# Side-chain substitutions in a nanobody directed at an ACT domain-containing protein

The starting design is a 126-residue nanobody (VHH) that lies across strands and neighbouring loops of its target, an ACT domain-containing protein from Actinomycetota. All structures and outcomes are computed rather than measured, with each effect inferred by comparing predicted interfaces.

Target sequence: MPVQQLTVFLENQTGRLAEVTRILKEADINLKGFSTTEARDYGILRLIVSNTETARMKLKEAGFTTHIADAICIKVEDKPGELYKILELLAGEKINIDYIYVIADTRLVLSVSDIEKTESILKKNGAALC

Starting nanobody sequence: DVQLVESGGGLVQAGGSLRVSCAASGRISDIVLTGWFRQAPGKEREFVAAIFVANDYSYYADSVKGRFTISRDSAKNTVYLQMNSLKPEDTAVYYCAAVAVSDSSNGNSEKITTYWGQGTQVTVSS

Modelled complex:
């Protein structure tokens, strides 16, 4: 089953990232992992949290633009070559991966072009889904 | 998809003013921010200004601060760039760009796309 990713678009303004973390803290939401990407003129913060809908509502109330999307979560063994095997498999199946990031507990979050197909391929090949 | 159409370019003397417009159509609810870029002949495209839809926060390149103002009219789905105190070095093709977020066609995977207009020429004569 895919995980929910909460994306937050950040203005090029000091303190907005800190405000996001304060809102999560005040809502008692556990931050399981995140990734940041900077575009030239805005920031993208991607979050995996304990309560996605509550986080979305609180951030929207504070004036942030947010988006919830599904993403693939896999747990990989901490051994050389494990990520390569998975990426090679998905490349062979022509699955486009837009981005990957690491979250807590040796898990990876993947944004893919076809979630249902990707889950099927991963299950068939014995990958550990989160 | 999002379509962007710029208008309002033209010839203006140094020290003058001009307003360019960017009308958006299509999946406009997907737009999270809209901005202006410009490209002079033989130069790389450079950022000018941007505005967020959710809170109207706007920001500018240093070269235009205090002279240019970005604004939007949500009823018309249009973003404006008011350019004052124009200089010959402001001569460029001005492009509108919109950043949009949506789900992919085969699920809820996030897709962030930047859409571009065709550009409008601004020429500042001395």
């Amino acid at each position: 089953m895919p995980v929910q990713q909460l994306t937050v678009f950040l203005e090029n303004q000091t303190g907005r990232l800190a405000e996001v973390t304060r809102i999560l803290k005040e809502a008692d939401i556990n931050l399981k992992g995140f990734s940041t990407t900077e575009a030239r003129d805005y920031g993208i913060l991607r979050l995996i949290v304990s309560n996605t809908e509550t986080a979305r509502m609180k951030l929207k109330e504070a004036g942030f633009t947010t988006h919830i999307a599904d993403a693939i979560c896999i747990k990989v063994e901490d051994k050389p070559g494990e990520l390569y095997k998975i990426l090679e498999l998905l490349a062979g199946e022509k699955i486009n991966i837009d981005y990957i990031y690491v979250i807590a507990d040796t898990r990876l979050v993947l944004s893919v072009s076809d979630i249902e197909k990707t889950e099927s391929i991963l299950k068939k090949n014995g990958a550990a889904l989160c | 998809d999002v379509q962007l159409v710029e208008s309002g370019g033209g010839l203006v003397q140094a020290g003058g003013s001009l307003r360019v417009s960017c009308a958006a159509s299509g999946r406009i609810s997907d737009i999270v921010l809209t901005g202006w870029f410009r490209q002079a002949p033989g130069k790389e495209r450079e950022f000018v200004a941007a505005i967020f839809v959710a809170n109207d926060y706007s920001y500018y390149a240093d070269s235009v601060k205090g002279r240019f103002t970005i604004s939007r009219d949500s009823a018309k789905n249009t973003v404006y760039l008011q350019m004052n105190s124009l200089k010959p070095e402001d001569t460029a093709v001005y492009y509108c760009a919109a950043v949009a977020v949506s789900d992919s066609s085969n699920g809820n995977s996030e897709k962030i796309t930047t859409y571009w207009g065709q550009g409008t020429q601004v020429t500042v004569s001395s």

Residues are numbered sequentially along each chain, not by an antibody convention. Binder residues V32 (CDR1), F52 (CDR2), V101 and I112 (both CDR3) gather around the target's strand residue F9. CDR2 also meets the target loops carrying E11 and D41, while binder E110 in CDR3 forms a salt bridge with target R46. Each variant is made from, and compared with, the best design so far, called the reference.

## Y57->F/V101->I/S104->G

The binder bearing Y57->F/V101->I/S104->G is predicted to engage the target about as tightly as the reference does. In CDR2, F57 stays against target E11 but loses the tyrosine's contact with Q13, and the nearby bond from binder N55 to E11 disappears. In CDR3, I101 keeps the valine's partners, target F9 and H67, while G104 gains a backbone hydrogen bond with target D70. Small gains and losses may cancel, and the starting design remains the reference.

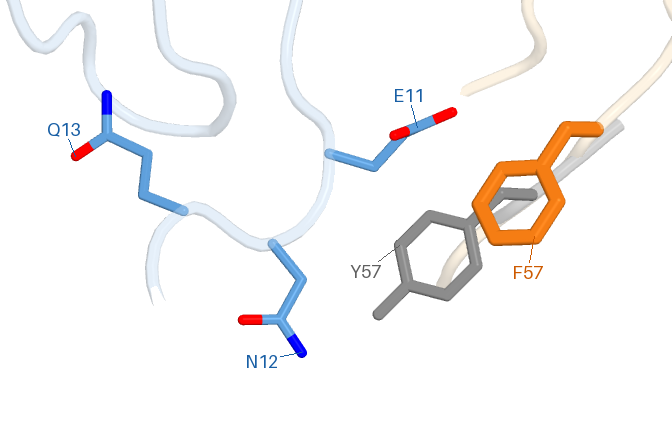
Y57->F beside target E11, N12 and Q13, with the old side chain gray, the new one orange and target residues blue. In every panel, a dashed line is a polar contact in that particular model; the description keeps to bonds found in a majority of the models.

## F52->M

Predicted affinity after F52->M stands below that of the reference. The CDR2 phenylalanine rests against target F9, L10 and E11, whereas the methionine variant cannot be placed reliably. Methionine is hydrophobic too, so the loss suggests that a flat, rigid ring matters here. F52 is retained.

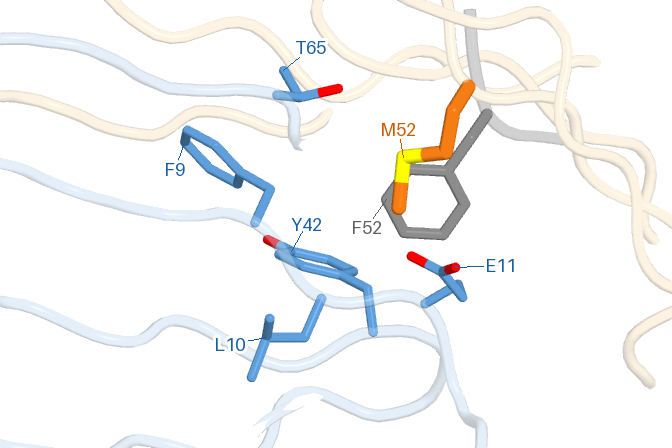
F52->M with target F9, L10, E11, Y42 and T65.

## Y59->E

It would seem that Y59->E leaves predicted affinity far lower. The CDR2 tyrosine lies against target N12 and D41 and hydrogen-bonds to the D41 backbone. No dependable pose emerges for the variant, but glutamate removes a broad ring and would bring negative charge close to target D41 and E11, both plausible penalties. Y59 stays.

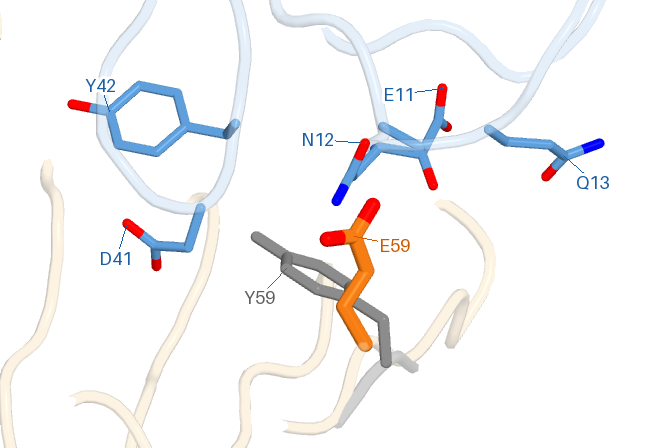
Y59->E, laid onto the earlier design's pose, with target E11, N12, Q13, D41 and Y42.

## D103->H/N108->D/E110->P

The binder bearing D103->H/N108->D/E110->P is expected to hold the target far less tightly than the reference does. Of these CDR3 residues, D103 only grazes target H67, N108 hydrogen-bonds to target D70, and E110 bonds to target T7 and R46. The variant's placement is uncertain. Proline cannot form the salt bridge and constrains the backbone, and D108 could repel D70, but the effects cannot be separated. None of the substitutions is kept.

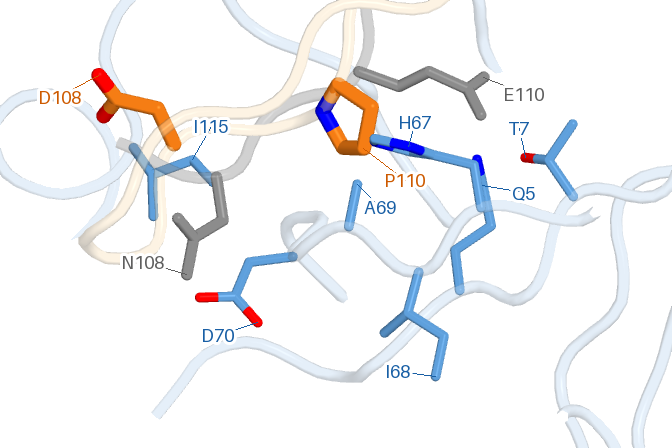
E110->P and N108->D, laid onto the earlier design's pose, with target Q5, T7, H67, I68, A69, D70 and I115.

## F52->Y/S102->N/D103->R

Modelled affinity after F52->Y/S102->N/D103->R falls far below that of the reference. S102 and D103 in CDR3 make only glancing contact with target H67, while F52 is central to the patch around target F9. An added hydroxyl might crowd that patch, or the larger CDR3 residues might disturb their loop. With no trustworthy pose, the cause remains open, and the reference is unchanged.

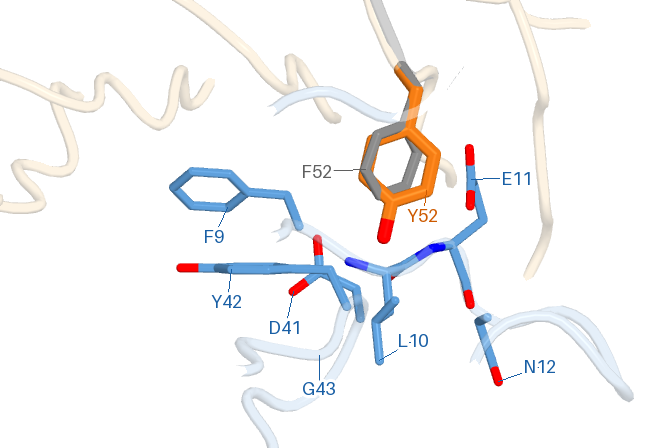
F52->Y, laid onto the earlier design's pose, with target F9, L10, E11, N12, D41, Y42 and G43.

## A54->T

A54->T appears to leave predicted affinity higher. The CDR2 alanine simply touches target loop residue T65, and threonine keeps that contact while adding a hydrogen bond. Elsewhere, binder F37 reaches target D41 and binder E110 bonds to target Q5, although the N55 bond to target E11 and the Y57 contact with target Q13 are lost. The gain may reflect both the fuller contact with T65 and a small resettling of the interface. This variant becomes the reference.

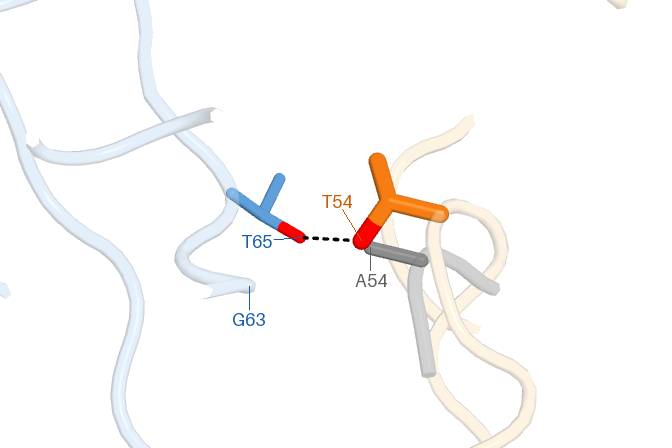
A54->T with target G63 and T65.

## S109->G

The binder bearing S109->G is predicted to engage the target more tightly than the reference does. The CDR3 serine hydrogen-bonds to the backbone of target V112 and touches I115. Glycine bonds to V112 through its own backbone, and neighbouring binder E110 gains a backbone bond to target S111. Removing the side chain probably lets the two main chains pair more closely. G109 joins T54 in the new reference.

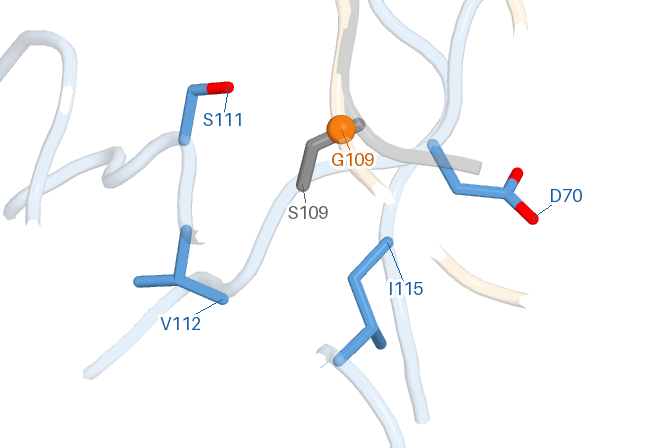
S109->G with target D70, S111, V112 and I115.

## Y59->W

Predicted affinity after Y59->W stands about level with that of the reference. Tryptophan preserves the contact with target E11 and the bond to the D41 backbone, though it gives up another bond to D41, and binder E110 loses its bond to target H67. Together with the glutamate result, this suggests that position 59 suits an aromatic residue able to donate a hydrogen bond. The reference keeps Y59.

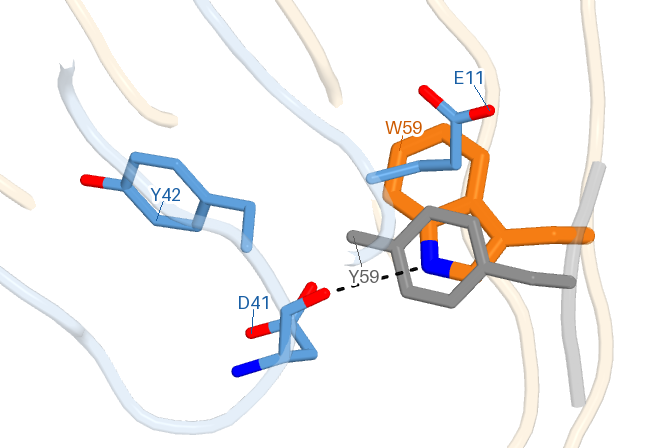
Y59->W with target E11, D41 and Y42.

## G109->F

It would seem that G109->F leaves computed affinity much lower. The ring touches target D98, V112 and S113, but the backbone bond to V112 disappears, as does the one from binder E110 to target S111. Bulk here probably holds the main chains apart, consistent with glycine also outperforming serine. G109 is retained.

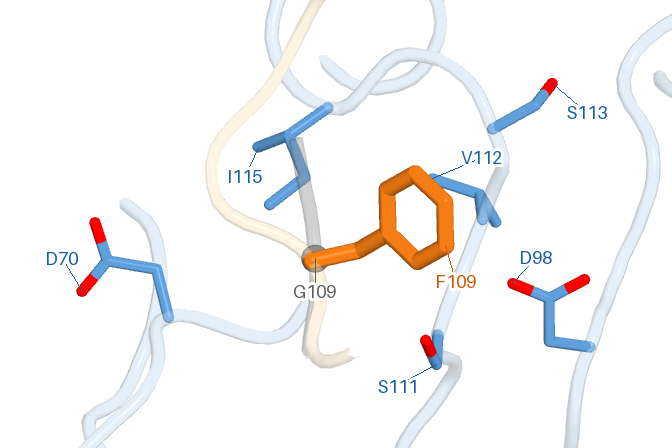
G109->F with target D70, D98, S111, V112, S113 and I115.

## D103->N

The binder bearing D103->N is expected to engage the target about as tightly as the reference does. Aspartate rests on target H67, whereas the neutral amide only brushes H67, I68 and A69. Binder G107, G109 and E110 lose backbone bonds to the target, and the contacts do not explain why this costs so little. The reference stands.

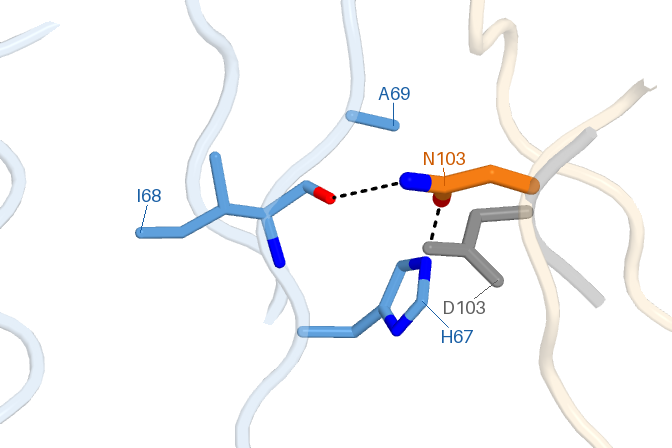
D103->N with target H67, I68 and A69.

## E110->S

Modelled affinity after E110->S stands far below that of the reference. By this stage the glutamate hydrogen-bonds to target Q5, T7, H67 and Y99 as well as pairing with R46. The variant yields no reliable pose, and serine presumably lacks both the reach and the charge to serve this polar cluster. E110 stays.

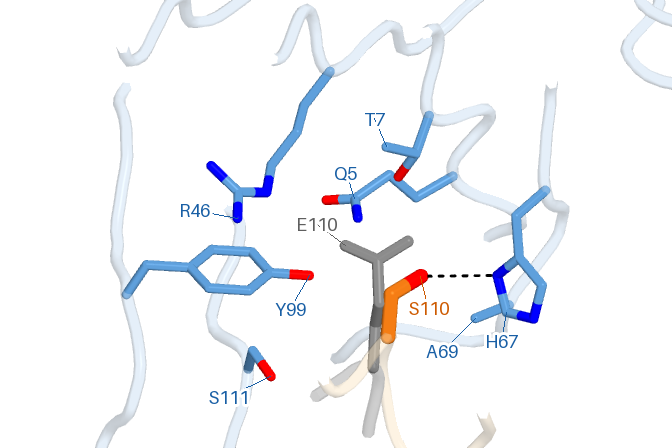
E110->S with target Q5, T7, R46, H67, A69, Y99 and S111.

## E110->R

E110->R seems to leave predicted affinity far lower. Arginine has ample length but would set a positive charge near target R46, the glutamate's salt-bridge partner. This complex is also too uncertain to inspect, yet the serine and arginine results together point to a need for the carboxylate. The reference is unchanged.

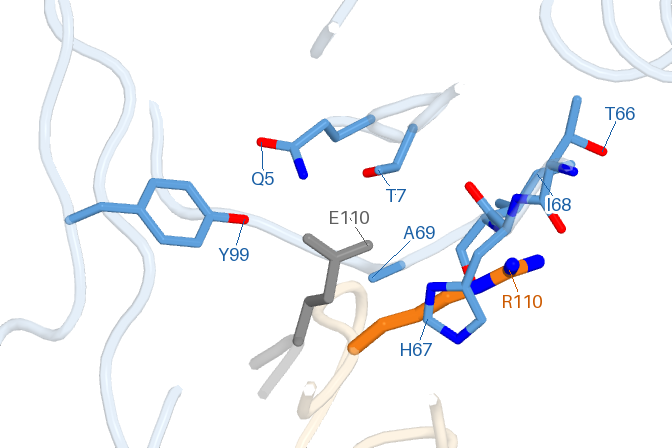
E110->R, laid onto the earlier design's pose, with target Q5, T7, T66, H67, I68, A69 and Y99.

## L33->R/T54->L/D103->N

The binder bearing L33->R/T54->L/D103->N is predicted to hold the target more tightly than the reference does. In CDR1, R33 keeps the leucine's contact with target Y42 and adds a salt bridge with D41, a natural match for this acidic loop. L54 trades the hydrogen bond to target T65 for contact with G63, and N103 bonds to the backbone of target I68. Binder N55 regains its bond to target E11, while Y57 loses its own.

Because D103->N alone made little difference, positions 33 and 54 are the likelier contributors, but neither substitution is tested separately. All three are carried into the new reference.

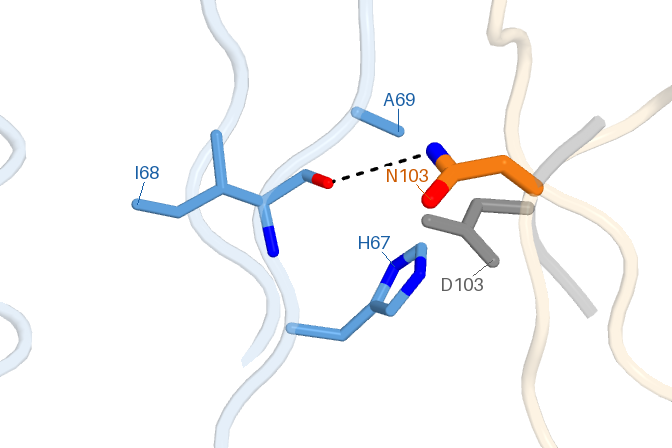
D103->N, within the combined variant, with target H67, I68 and A69.

## F52->Y/Y59->W/E110->D

Computed affinity after F52->Y/Y59->W/E110->D lies far below that of the reference. The original residues meet target F9, D41 and R46, respectively, and the variant has no convincing pose. W59 was tolerated earlier, so suspicion falls on the added hydroxyl at 52 or the shortened acid at 110, without distinguishing between them. None is adopted.

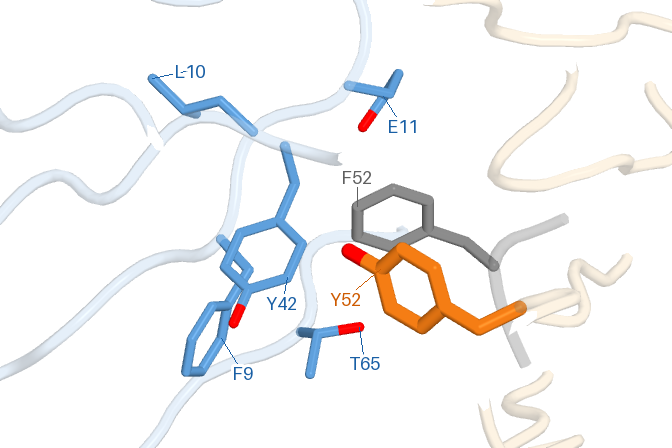
F52->Y, within the combined variant, with target F9, L10, E11, Y42 and T65.

## N108->R

It would seem that N108->R leaves predicted affinity about where it was. Arginine keeps the backbone bond to target D70, lies along helix residues I115 and E116, and forms salt bridges with D70 and E119. Meanwhile, binder N103 and N106 lose their bonds to the backbones of target I68 and I115. These losses may offset the new charge pairs, and N108 is retained.

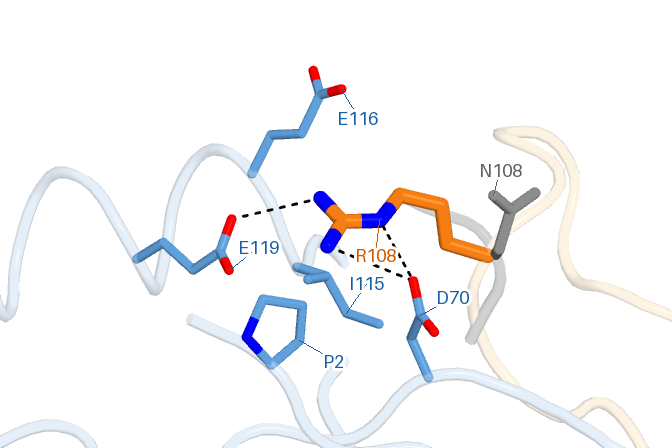
N108->R with target P2, D70, I115, E116 and E119.

## The resulting design and the preferences of the target

The best design overall carries L33->R/A54->L/D103->N/S109->G relative to the start. Its interface is modelled with confidence, and its predicted affinity is far higher than that of the starting nanobody.

Final nanobody sequence: DVQLVESGGGLVQAGGSLRVSCAASGRISDIVRTGWFRQAPGKEREFVAAIFVLNDYSYYADSVKGRFTISRDSAKNTVYLQMNSLKPEDTAVYYCAAVAVSNSSNGNGEKITTYWGQGTQVTVSS

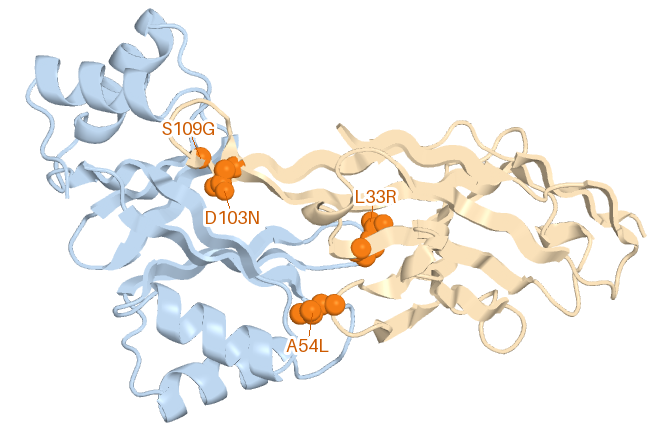
The whole final complex, with the target pale blue, the binder pale orange and side chains that differ from the start as orange spheres.

The predictions favor a hydrophobic cluster around target F9, formed by binder V32, F52, V101 and I112, with phenylalanine at 52. They also favor glutamate at binder position 110, facing target R46, T7 and Y99, and a hydrogen-bonding aromatic, tyrosine or tryptophan, at 59 beside target D41. Glycine is preferred at 109, apparently because it lets CDR3 approach the target backbone. At 54, threonine improves on alanine, while leucine there and arginine at 33 are supported only as part of a combination. Asparagine at 103 and arginine at 108 are each tolerated without a clear gain.

The predictions disfavor methionine at 52, glutamate at 59, a bulky ring at 109, and a short neutral or positively charged side chain at 110. Tyrosine at 52 and aspartate or proline at 110 also warrant caution, although they appear only alongside other substitutions.